Sequential redesign of a minibinder against dihydroflavonol 4-reductase

The site on this target poses a mixed chemical problem. Aromatic and aliphatic side chains form a greasy area that favors burial, basic side chains nearby call for negative charge, and loops between them expose backbone that asks for hydrogen bonds. A binder has to satisfy all three at once. The target is dihydroflavonol 4-reductase from Pentapetalae, an enzyme of flavonoid biosynthesis. All structures here are modelled, and every reported effect on binding comes from a computed interface score, not from an experiment.

Target sequence: MSGAGKVVCVTGASGYVASWLVKLLLEHHYTVRATIRDPSDPRKVAHLKELEGSKERLDLFQADLNEDGSFDSAVDGCDGVFHAASPVFSSVTDPQVELVEPAVKGTLNVLRSCRKVPSVKRVVLTSSTAAVMVNKNPPSSDVIVDETYFSDPEICKEKELWYPLSKTLAEEAAWKFANENGIDLVVMNPCLVLGPLLQPTLNLSSEMILNLVREGIFCMQSSSRVRQSFSVA
Starting binder sequence: MIVTFEDDGNNYYVEFSGGIVIVVVSDDDGGPDLEILREISPENWREVLASVLAKIRAVISDDTSTAQEIIKEVIEEYVEELKKQ

Structure prediction before any mutation:
């Protein structure tokens, strides 16, 4: 059993992609520590509690992306972390303060918790195609996307495209932090699909999610250090 | 222009600028369930709207009828602003 004896954190676990990750990790016999901002809401937890293996190997934690240190307990003792949590969107009148800065802060809050835990060998960041789509040379079948390929923040600002800017700057901050702190960072963009429509979408089949985890190469922006499938395969 | 709202436990974010529309649907703190980025103009907006609404219906399992009406209204407002340019 490939995951037996290993503990993995999944942040923002109630989301569609994140809950599929939890399902796959439980199927492979991992112990899963799932974070949810409001675990008292039955709509956020019911689908997780019904997963096979959840009674024995799924632990739920309350954590808030805006609070430094709130991920400490969920990450403690973990071998790896899937960071899928994203800031909650509310009324946005100043996107720099209300969208961009929280995106960067929230990502760094999770990574600072990971830095405190020597057993965490790998952090997988679930990112967005918006972090690579706003560029002079947007991704196509002929463009190789790696960790140096980003949306252009100046184009995002010039066009006032705040969601792509927030995702781009958060990912840049994550790479900088990981490099400075020796964290093995993998970035997954589950919505980047080859073809004539370069639209972001989360409509991924379970087979595609499994392939993303096993292969470590499809929809990845990372260098050679991310080619190994996370120990799920 | 950014419009945000909540419907049936889903958070909607709609952003318009420079003839681009972005629609993001997510839960409370999880990553997005749906992300759409499309070019939009006075000439193609009906096709763009139809595509956005079809994706929402296909991906979001909850009743999305209220959210669809809001998105239609916001897209129509943005298209009217584009026509004034």
């Amino acid at each position: 059993m490939s995951g037996a004896g290993k503990v993995v954190c999944v942040t923002g676990a109630s989301g569609y992609v994140a809950s599929w990750l939890v399902k796959l990790l439980l199927e492979h016999h991992y112990t899963v520590r799932a974070t949810i901002r409001d675990p008292s809401d039955p709509r956020k937890v019911a689908h997780l509690k019904e997963l096979e293996g959840s009674k024995e190997r799924l632990d739920l934690f309350q954590a808030d992306l805006n609070e430094d240190g709130s991920f400490d307990s969920a990450v403690d003792g973990c071998d790896g972390v899937f960071h899928a949590a994203s800031p909650v969107f509310s009324s946005v009148t100043d996107p720099q303060v209300e969208l961009v800065e929280p995106a960067v802060k929230g990502t760094l809050n999770v990574l600072r918790s990971c830095r405190k835990v020597p057993s965490v060998k790998r952090v997988v960041l679930t990112s967005s195609t918006a972090a690579v789509m706003v560029n002079k040379n947007p991704p196509s079948s002929d463009v190789i996307v790696d960790e140096t390929y980003f949306s252009d923040p100046e184009i995002c600002k010039e066009k006032e495209l705040w969601y792509p800017l927030s995702k781009t700057l958060a990912e840049e901050a994550a790479w900088k932090f990981a490099n400075e702190n020796g964290i093995d960072l993998v970035v997954m963009n589950p919505c980047l699909v080859l073809g004539p429509l370069l639209q972001p979408t989360l409509n991924l089949s379970s087979e595609m999610i499994l392939n993303l985890v096993r292969e470590g190469i499809f929809c990845m922006q990372s260098s050679s250090r991310v080619r190994q499938s996370f120990s799920v395969a | 222009m950014i419009v945000t709202f909540e419907d049936d436990g889903n958070n909607y974010y709609v952003e318009f600028s420079g003839g681009i529309v972005i629609v993001v649907v997510s839960d409370d703190d999880g990553g997005p369930d749906l992300e759409i980025l499309r070019e939009i103009s006075p000439e193609n907006w009906r096709e763009v709207l139809a595509s956005v609404l079809a994706k929402i219906r296909a991906v979001i399992s909850d009743d999305t009828s209220t959210a669809q009406e809001i998105i239609k209204e916001v897209i129509e407002e943005y298209v009217e602003e584009l026509k004034k340019q």

In the starting model, the binder lays strands and loops across the site. Its Ile2 and Tyr13 cover target residues Val92, Pro95, Trp162, Phe89, Leu99 and Tyr163. Its Glu15 and Glu35 bond near Trp162, Tyr163 and Ser128, while Asp27, Asp28 and Asp29 face Ser14, Arg37 and Lys44. Each round below mutates the template, meaning the best design so far, and is compared with it.

Round 1 tests the mutant G9A/E15K/R38A, classified by the model as strongly affinity-reducing. In the template, Glu15 on strand 2 packs on the target's Leu161 and Trp162 and its side chain hydrogen-bonds to the backbone of Trp162 and Tyr163. Gly9, in a loop, only grazes Arg43 and Lys44, and Arg38 on strand 4 has no lasting contact. The mutant yields no pose reliable enough to read contacts from. Reversing the charge at position 15 may contribute, but the three mutations are not separated. The template stays unchanged.

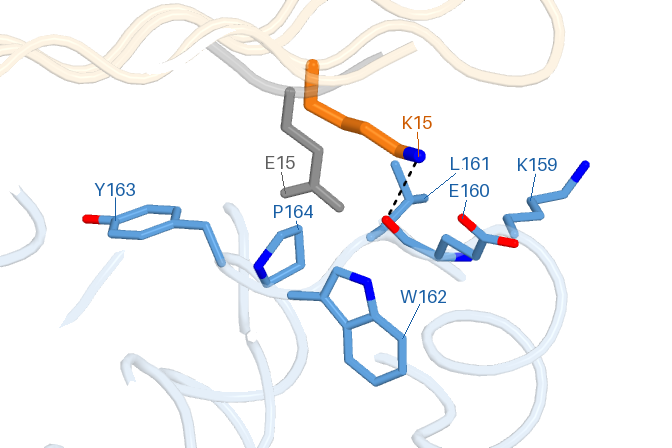
Close-up of E15K with target residues Lys159, Glu160, Leu161, Trp162, Tyr163 and Pro164; the old side chain is gray, the new one orange and the target blue. In every panel, a dashed line is a polar contact in that particular model; the discussion ignores those that don't recur across predictions.

Round 2 introduces variant V14L/D33Q/L34G on the binder, and its predicted affinity is increased relative to the template. Asp33, on strand 4, hydrogen-bonds to the backbone of the target's Tyr16 and packs on that residue; Gln33 keeps the hydrogen bond without the packing. Positions 14 and 34 touch nothing steadily before or after. The pose shifts, and a backbone pairing between Gly31 and the target's Ala84 gives way to one between Gly30 and Ser86. The contacts do not show which mutation matters. All three are carried forward in the new template.

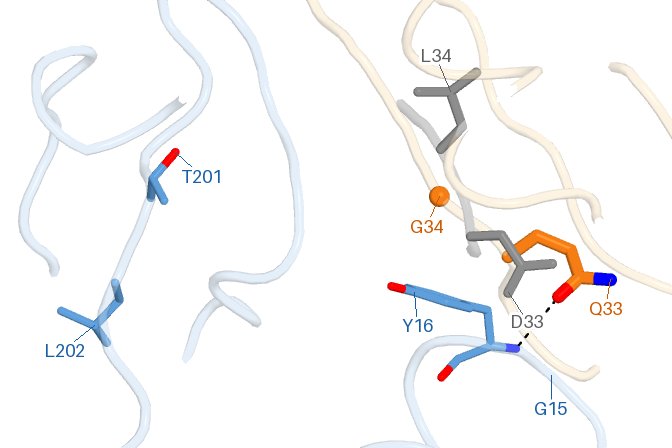
Close-up of D33Q and L34G with target residues Gly15, Tyr16, Thr201 and Leu202.

Round 3 changes one loop residue: basically, P32M pushes predicted binding upward. Position 32 pairs backbone to backbone with the target's Tyr16 and Val17, and this survives the change. What differs is the side chain, since Pro32 packs on Ala84 whereas Met32 packs on Val17. A plausible reading is that the longer nonpolar side chain finds a better greasy partner in Val17. As the only mutation here, P32M accounts for the gain and joins the template.

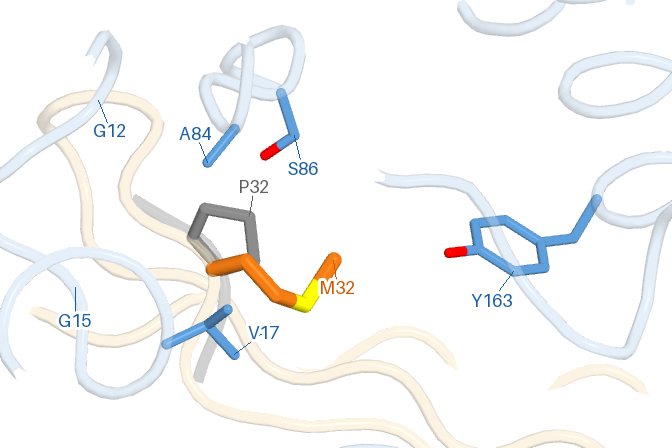
Close-up of P32M with target residues Gly12, Gly15, Val17, Ala84, Ser86 and Tyr163.

Round 4 combines I2Q/E15Q/G30S, and the variant is predicted to lose much of its affinity for the target. Ile2, on strand 1, packs on Val92, Pro95 and Trp162; Gln2 keeps only faint contact with the last two. Gln15 still hydrogen-bonds to the target's backbone, now at Glu160 as well, but no longer packs on Trp162. In the loop, Ser30 keeps its backbone pairing with Ser86 and adds packing on Gly12. The likeliest weakness is a polar side chain at position 2 against a greasy patch, though the others may share the blame. The template stands.

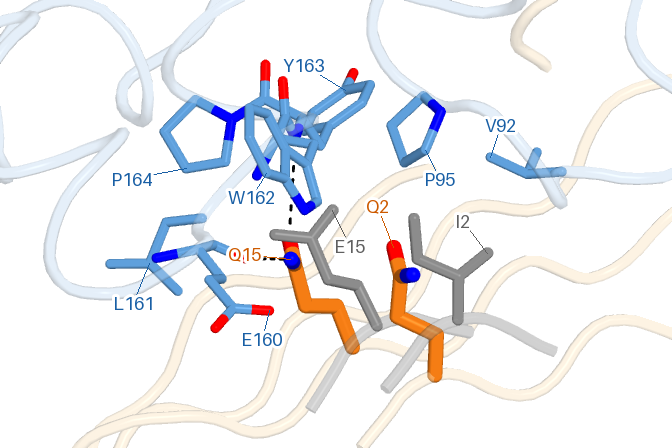
Close-up of I2Q and E15Q with target residues Val92, Pro95, Glu160, Leu161, Trp162, Tyr163 and Pro164.

Round 5 tries G30I/I36F/L37V, and the variant's modelled engagement with the target likely fades sharply. Gly30 bonds to Ser86 through its backbone; Ile30 gives that up and instead packs on Ser14 and Lys44. On strand 4, position 36 makes no steady contact either way, while Val37 keeps the Ala130 contact of Leu37 and adds Thr129 and Met133. The pose moves, and Asp27 exchanges its hydrogen bond to Ser14 for a salt bridge with Lys44. The bulk of isoleucine at position 30 may cause the shift, but the trio is untested apart. None of it is kept.

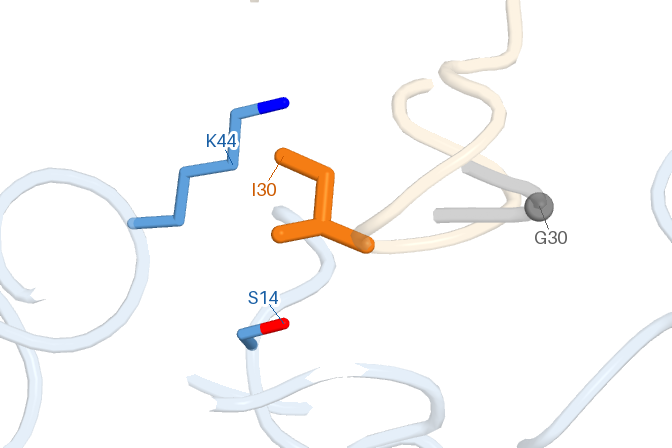
Close-up of G30I with target residues Ser14 and Lys44, the old binder laid onto the new pose.

As a result of Q33D/S41T/E81L in round 6, predicted affinity decreases. Asp33 restores the starting residue on strand 4: it keeps the side-chain hydrogen bond to the backbone of Tyr16 and also packs on that residue. Position 41, in a loop, and position 81, on helix 2, lack steady target contacts in both versions. The listed contacts therefore do not explain the drop, although the result agrees with round 2 in placing glutamine ahead of aspartate. The template keeps Gln33.

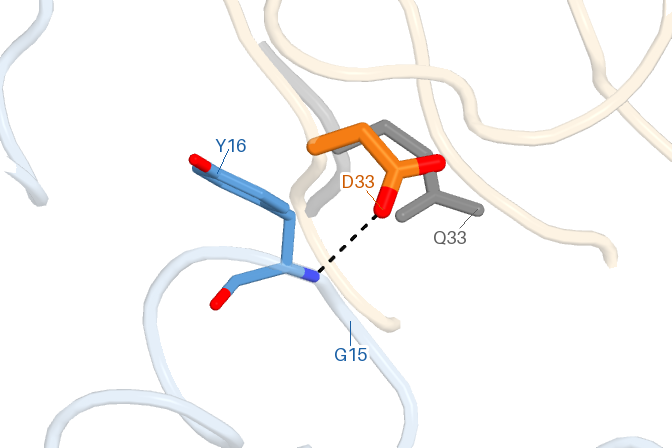
Close-up of Q33D with target residues Gly15 and Tyr16.

Round 7 examines the mutant Y13W/V24L/Q33V, with a computed classification of strongly affinity-reducing. Tyr13, on strand 2, packs on Phe89, Val92, Leu99 and Tyr163; Trp13 retains all but Tyr163. Leu24, on strand 3, keeps Tyr163 and gains Phe89. Val33, by contrast, cannot make the side-chain hydrogen bond of Gln33 and merely brushes Tyr16. That lost polar contact is a reasonable suspect, but the tryptophan and leucine cannot be cleared. The template is unchanged.

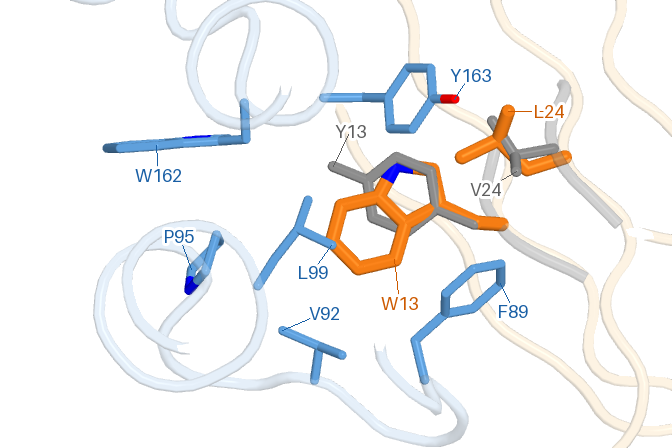
Close-up of Y13W and V24L with target residues Phe89, Val92, Pro95, Leu99, Trp162 and Tyr163.

Round 8 places variant D27Q/D28I/D29S on the binder, with predicted affinity decreased relative to the template. Gln27, at the end of strand 3, still bonds to Ser14 and packs on Lys44. In the adjoining loop, Ile28 keeps a backbone hydrogen bond to Arg37 but loses the salt bridge between Asp28 and Lys44. Ser29 bonds to Ser14 and pairs with the backbone of Arg37, giving up the packing of Asp29 on Ile36, Arg37 and Lys44. Removing three negative charges beside Arg37 and Lys44 probably costs attraction, with no way to apportion it. The aspartates remain.

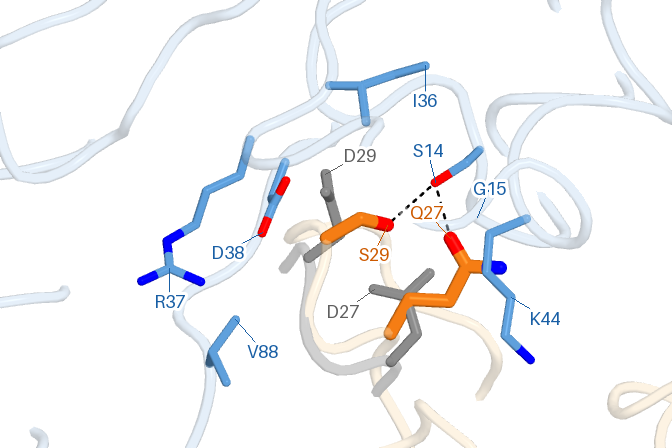
Close-up of D27Q and D29S with target residues Ser14, Gly15, Ile36, Arg37, Asp38, Lys44 and Val88.

Round 9 joins D29Y/Q33Y/V59Y; basically, the set pushes predicted binding steeply downward. Tyr29 packs on Arg37, Asp38, Asp41 and Lys44 but loses the side-chain hydrogen bonds of Asp29 to the backbone of Arg37 and Asp38. Tyr33 packs on Gly15 and Tyr16 without the hydrogen bond of Gln33. Val59, on helix 1, packs on Tyr16, whereas Tyr59 has no steady contact. The salt bridge from Asp28 to Lys44 also disappears. Trading polar bonds for aromatic bulk seems unfavorable here, though the mutations are not resolved individually. The template holds.

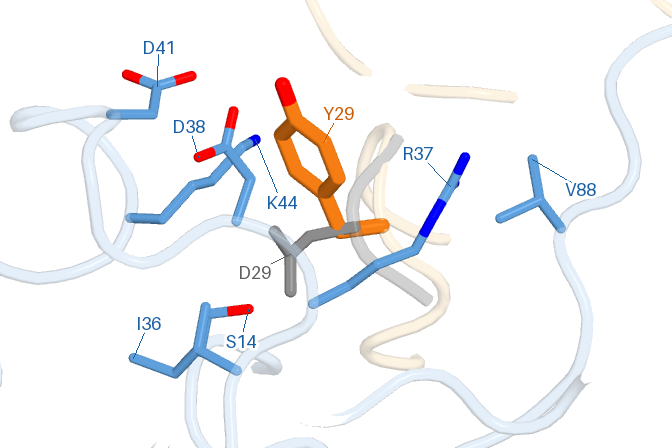
Close-up of D29Y with target residues Ser14, Ile36, Arg37, Asp38, Asp41, Lys44 and Val88.

Round 10 pairs two strand 2 mutations with one on strand 4, and the E15Y/S17N/E35D variant is predicted to lose affinity for the target by a wide margin. Tyr15 bonds to the backbone of Lys159, Glu160 and Leu161 rather than that of Trp162 and Tyr163. Asn17 keeps the bond of Ser17 to the Lys159 backbone but not its packing on Leu161. Asp35 retains hydrogen bonds to Ser128 and Tyr163. Meanwhile Ile2 loses Val92, Pro95 and Trp162 altogether. The larger side chain at position 15 may displace the strand, but this is only an inference from a triple change. The template is retained.

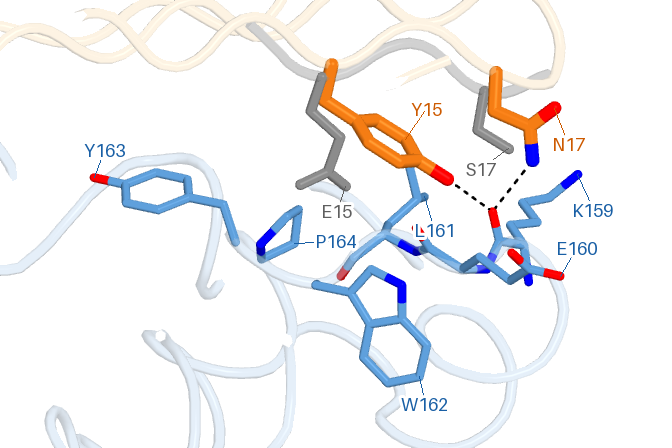
Close-up of E15Y and S17N with target residues Lys159, Glu160, Leu161, Trp162, Tyr163 and Pro164.

Round 11 assesses D8E/G30S/E35L, whose predicted engagement with the target likely fades strongly. Asp8, in a loop, grazes Arg43, and Glu8 has no steady contact. Ser30 packs on Gly12 but loses the backbone bonds of Gly30 to Ser86. On strand 4, Glu35 hydrogen-bonds to Ser128 and Tyr163, whereas Leu35 only skims that area. Leucine has no polar group to replace those bonds, which may explain part of the loss. The template does not change.

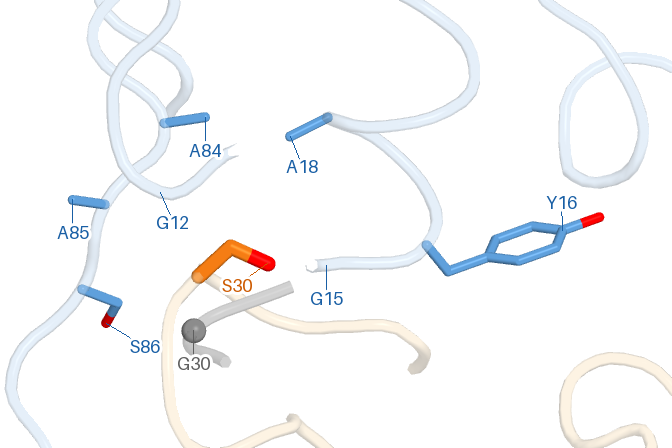
Close-up of G30S with target residues Gly12, Gly15, Tyr16, Ala18, Ala84, Ala85 and Ser86, the old binder laid onto the new pose.

As a result of E35R, the single mutation of round 12, predicted affinity decreases. Arg35 still packs on Ser128 and Tyr163 and still bonds to Tyr163, but it exchanges the Ser128 hydrogen bond for one to the backbone of Ser127. It also brings its positive charge close to the target's Lys167. Repulsion between like charges is a likely reason. With nothing else mutated, the loss belongs to position 35, and Glu35 stays.

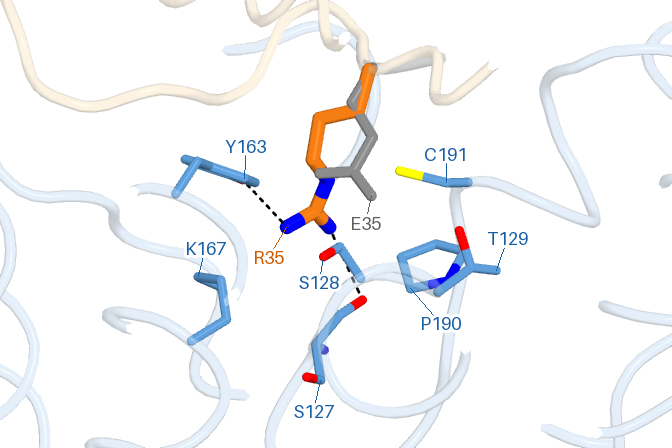
Close-up of E35R with target residues Ser127, Ser128, Thr129, Tyr163, Lys167, Pro190 and Cys191.

Round 13 considers the mutant Y13Q/D28A/E35K, classed computationally as strongly affinity-reducing. It removes the aromatic ring that packs on Phe89, Val92, Leu99 and Tyr163, the acid that forms a salt bridge with Lys44, and the acid that bonds to Ser128 and Tyr163. The model finds no dependable arrangement for the result, so replacement contacts cannot be described. Losing two negative charges and gaining a positive one may work against this basic surface, but the contributions remain tangled. The template stays as it is.

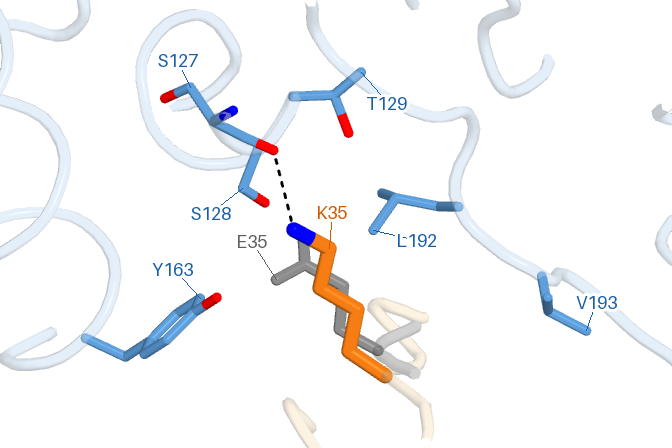
Close-up of E35K with target residues Ser127, Ser128, Thr129, Tyr163, Leu192 and Val193.

Round 14 examines variant I22V/D27N/L37P on the binder; modelled affinity is decreased relative to the template. Val22, on strand 3, packs on Tyr163 and Pro164 just as Ile22 does. Asn27 likewise keeps the hydrogen bond to Ser14 and the packing on Lys44, though without aspartate's charge. Pro37, on strand 4, packs on Met133 instead of Ala130. These small differences do not clearly explain the loss; the missing charge beside Lys44 is one possibility. No mutation is adopted.

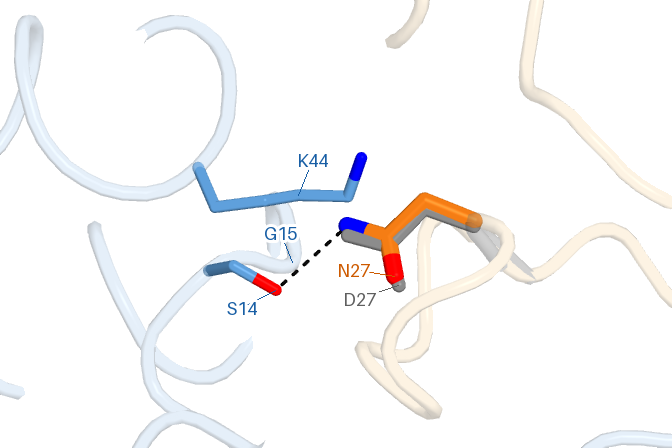
Close-up of D27N with target residues Ser14, Gly15 and Lys44.

Round 15 isolates position 33: basically, Q33W pushes predicted binding far downward. Trp33 packs on Tyr16 but cannot keep the hydrogen bond that the Gln33 side chain makes to that residue's backbone. Elsewhere, Asn11 loses its hydrogen bond to the backbone of Phe89, while Val24 gains packing on Phe89. The likely reason is that aromatic surface does not repay the lost polar contact. This time the effect belongs to one mutation, and Gln33 remains in the template.

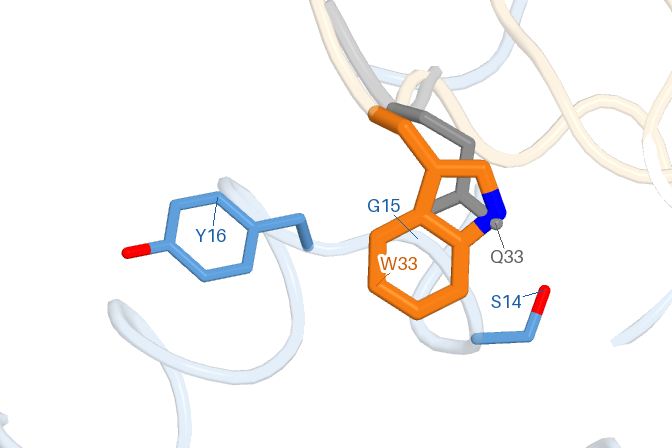
Close-up of Q33W with target residues Ser14, Gly15 and Tyr16.

Round 16 also changes one residue, and the Y13R variant is predicted to lose affinity for the target. Arg13 packs only on Leu99, giving up Phe89, Val92 and Tyr163. Neighboring contacts thin out too: Ile2 loses Val92 and Pro95, and Thr4 loses Val92. Glu15 and Ser17 gain packing on Tyr163 and Lys159, which evidently does not compensate in the model. A charged side chain probably suits this greasy patch less well than an aromatic one. Tyr13 stays.

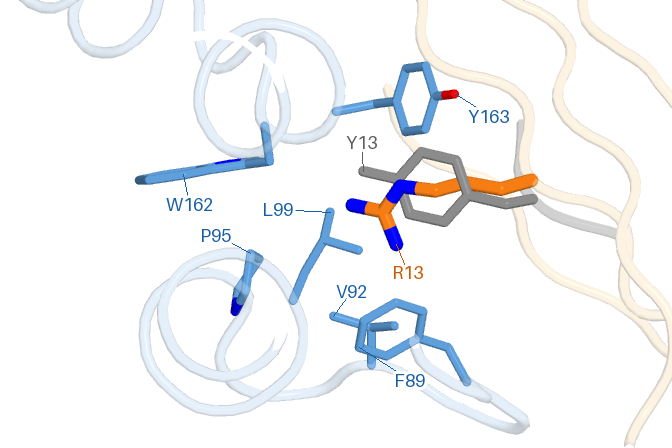
Close-up of Y13R with target residues Phe89, Val92, Pro95, Leu99, Trp162 and Tyr163.

The overall best design is therefore the template set in round 3, which carries V14L, P32M, D33Q and L34G. Its predicted binding is far better than that of the starting design, and its modelled interface is confident.

Final binder sequence: MIVTFEDDGNNYYLEFSGGIVIVVVSDDDGGMQGEILREISPENWREVLASVLAKIRAVISDDTSTAQEIIKEVIEEYVEELKKQ

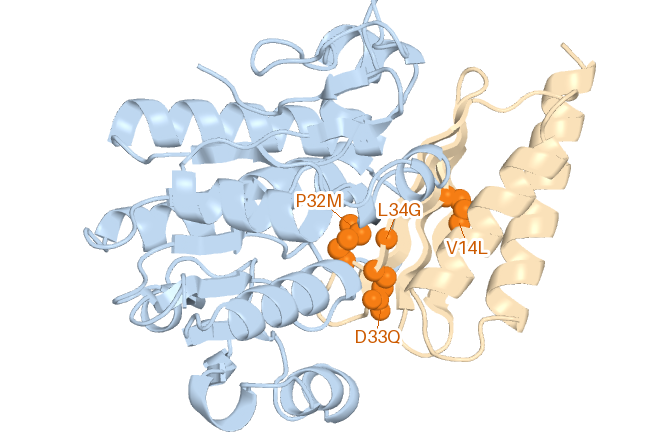
The whole final complex, with the target in pale blue, the binder in pale orange and the side chains that differ from the start as orange spheres.

Taken together, the predictions favor a binder that matches each part of this site with its own chemistry. Against Phe89, Val92, Pro95, Leu99, Trp162 and Tyr163, they favor a nonpolar residue at position 2 and an aromatic one at position 13. Arginine at 13 is unfavorable by itself; the evidence against glutamine at 2 or 13, and against tryptophan at 13, comes only from combined mutations.

Near Tyr16 and Val17, methionine at position 32 is favored over proline on its own evidence. Position 33 favors glutamine, a polar side chain that bonds to the Tyr16 backbone. Tryptophan there is clearly unfavorable, and valine and tyrosine appear only in losing sets. That bond is not the whole story, because aspartate also makes it and still ranks lower in company with other changes.

Glutamate is the favored residue at position 35, where it bonds to Ser128 and Tyr163; arginine alone weakens the prediction, and aspartate, leucine and lysine occur only in weaker combinations. Glutamate at 15 and glycine at 30 also look worth keeping, as every set that replaces either one loses heavily, yet neither is tested alone. The same caution applies to the acids at 27, 28 and 29, which face Arg37 and Lys44 and whose replacements always arrive with other changes. The predictions thus advise against positive charge at positions 13 and 35, and against giving up polar contacts with the loops for aromatic bulk. The separate roles of V14L and L34G remain open.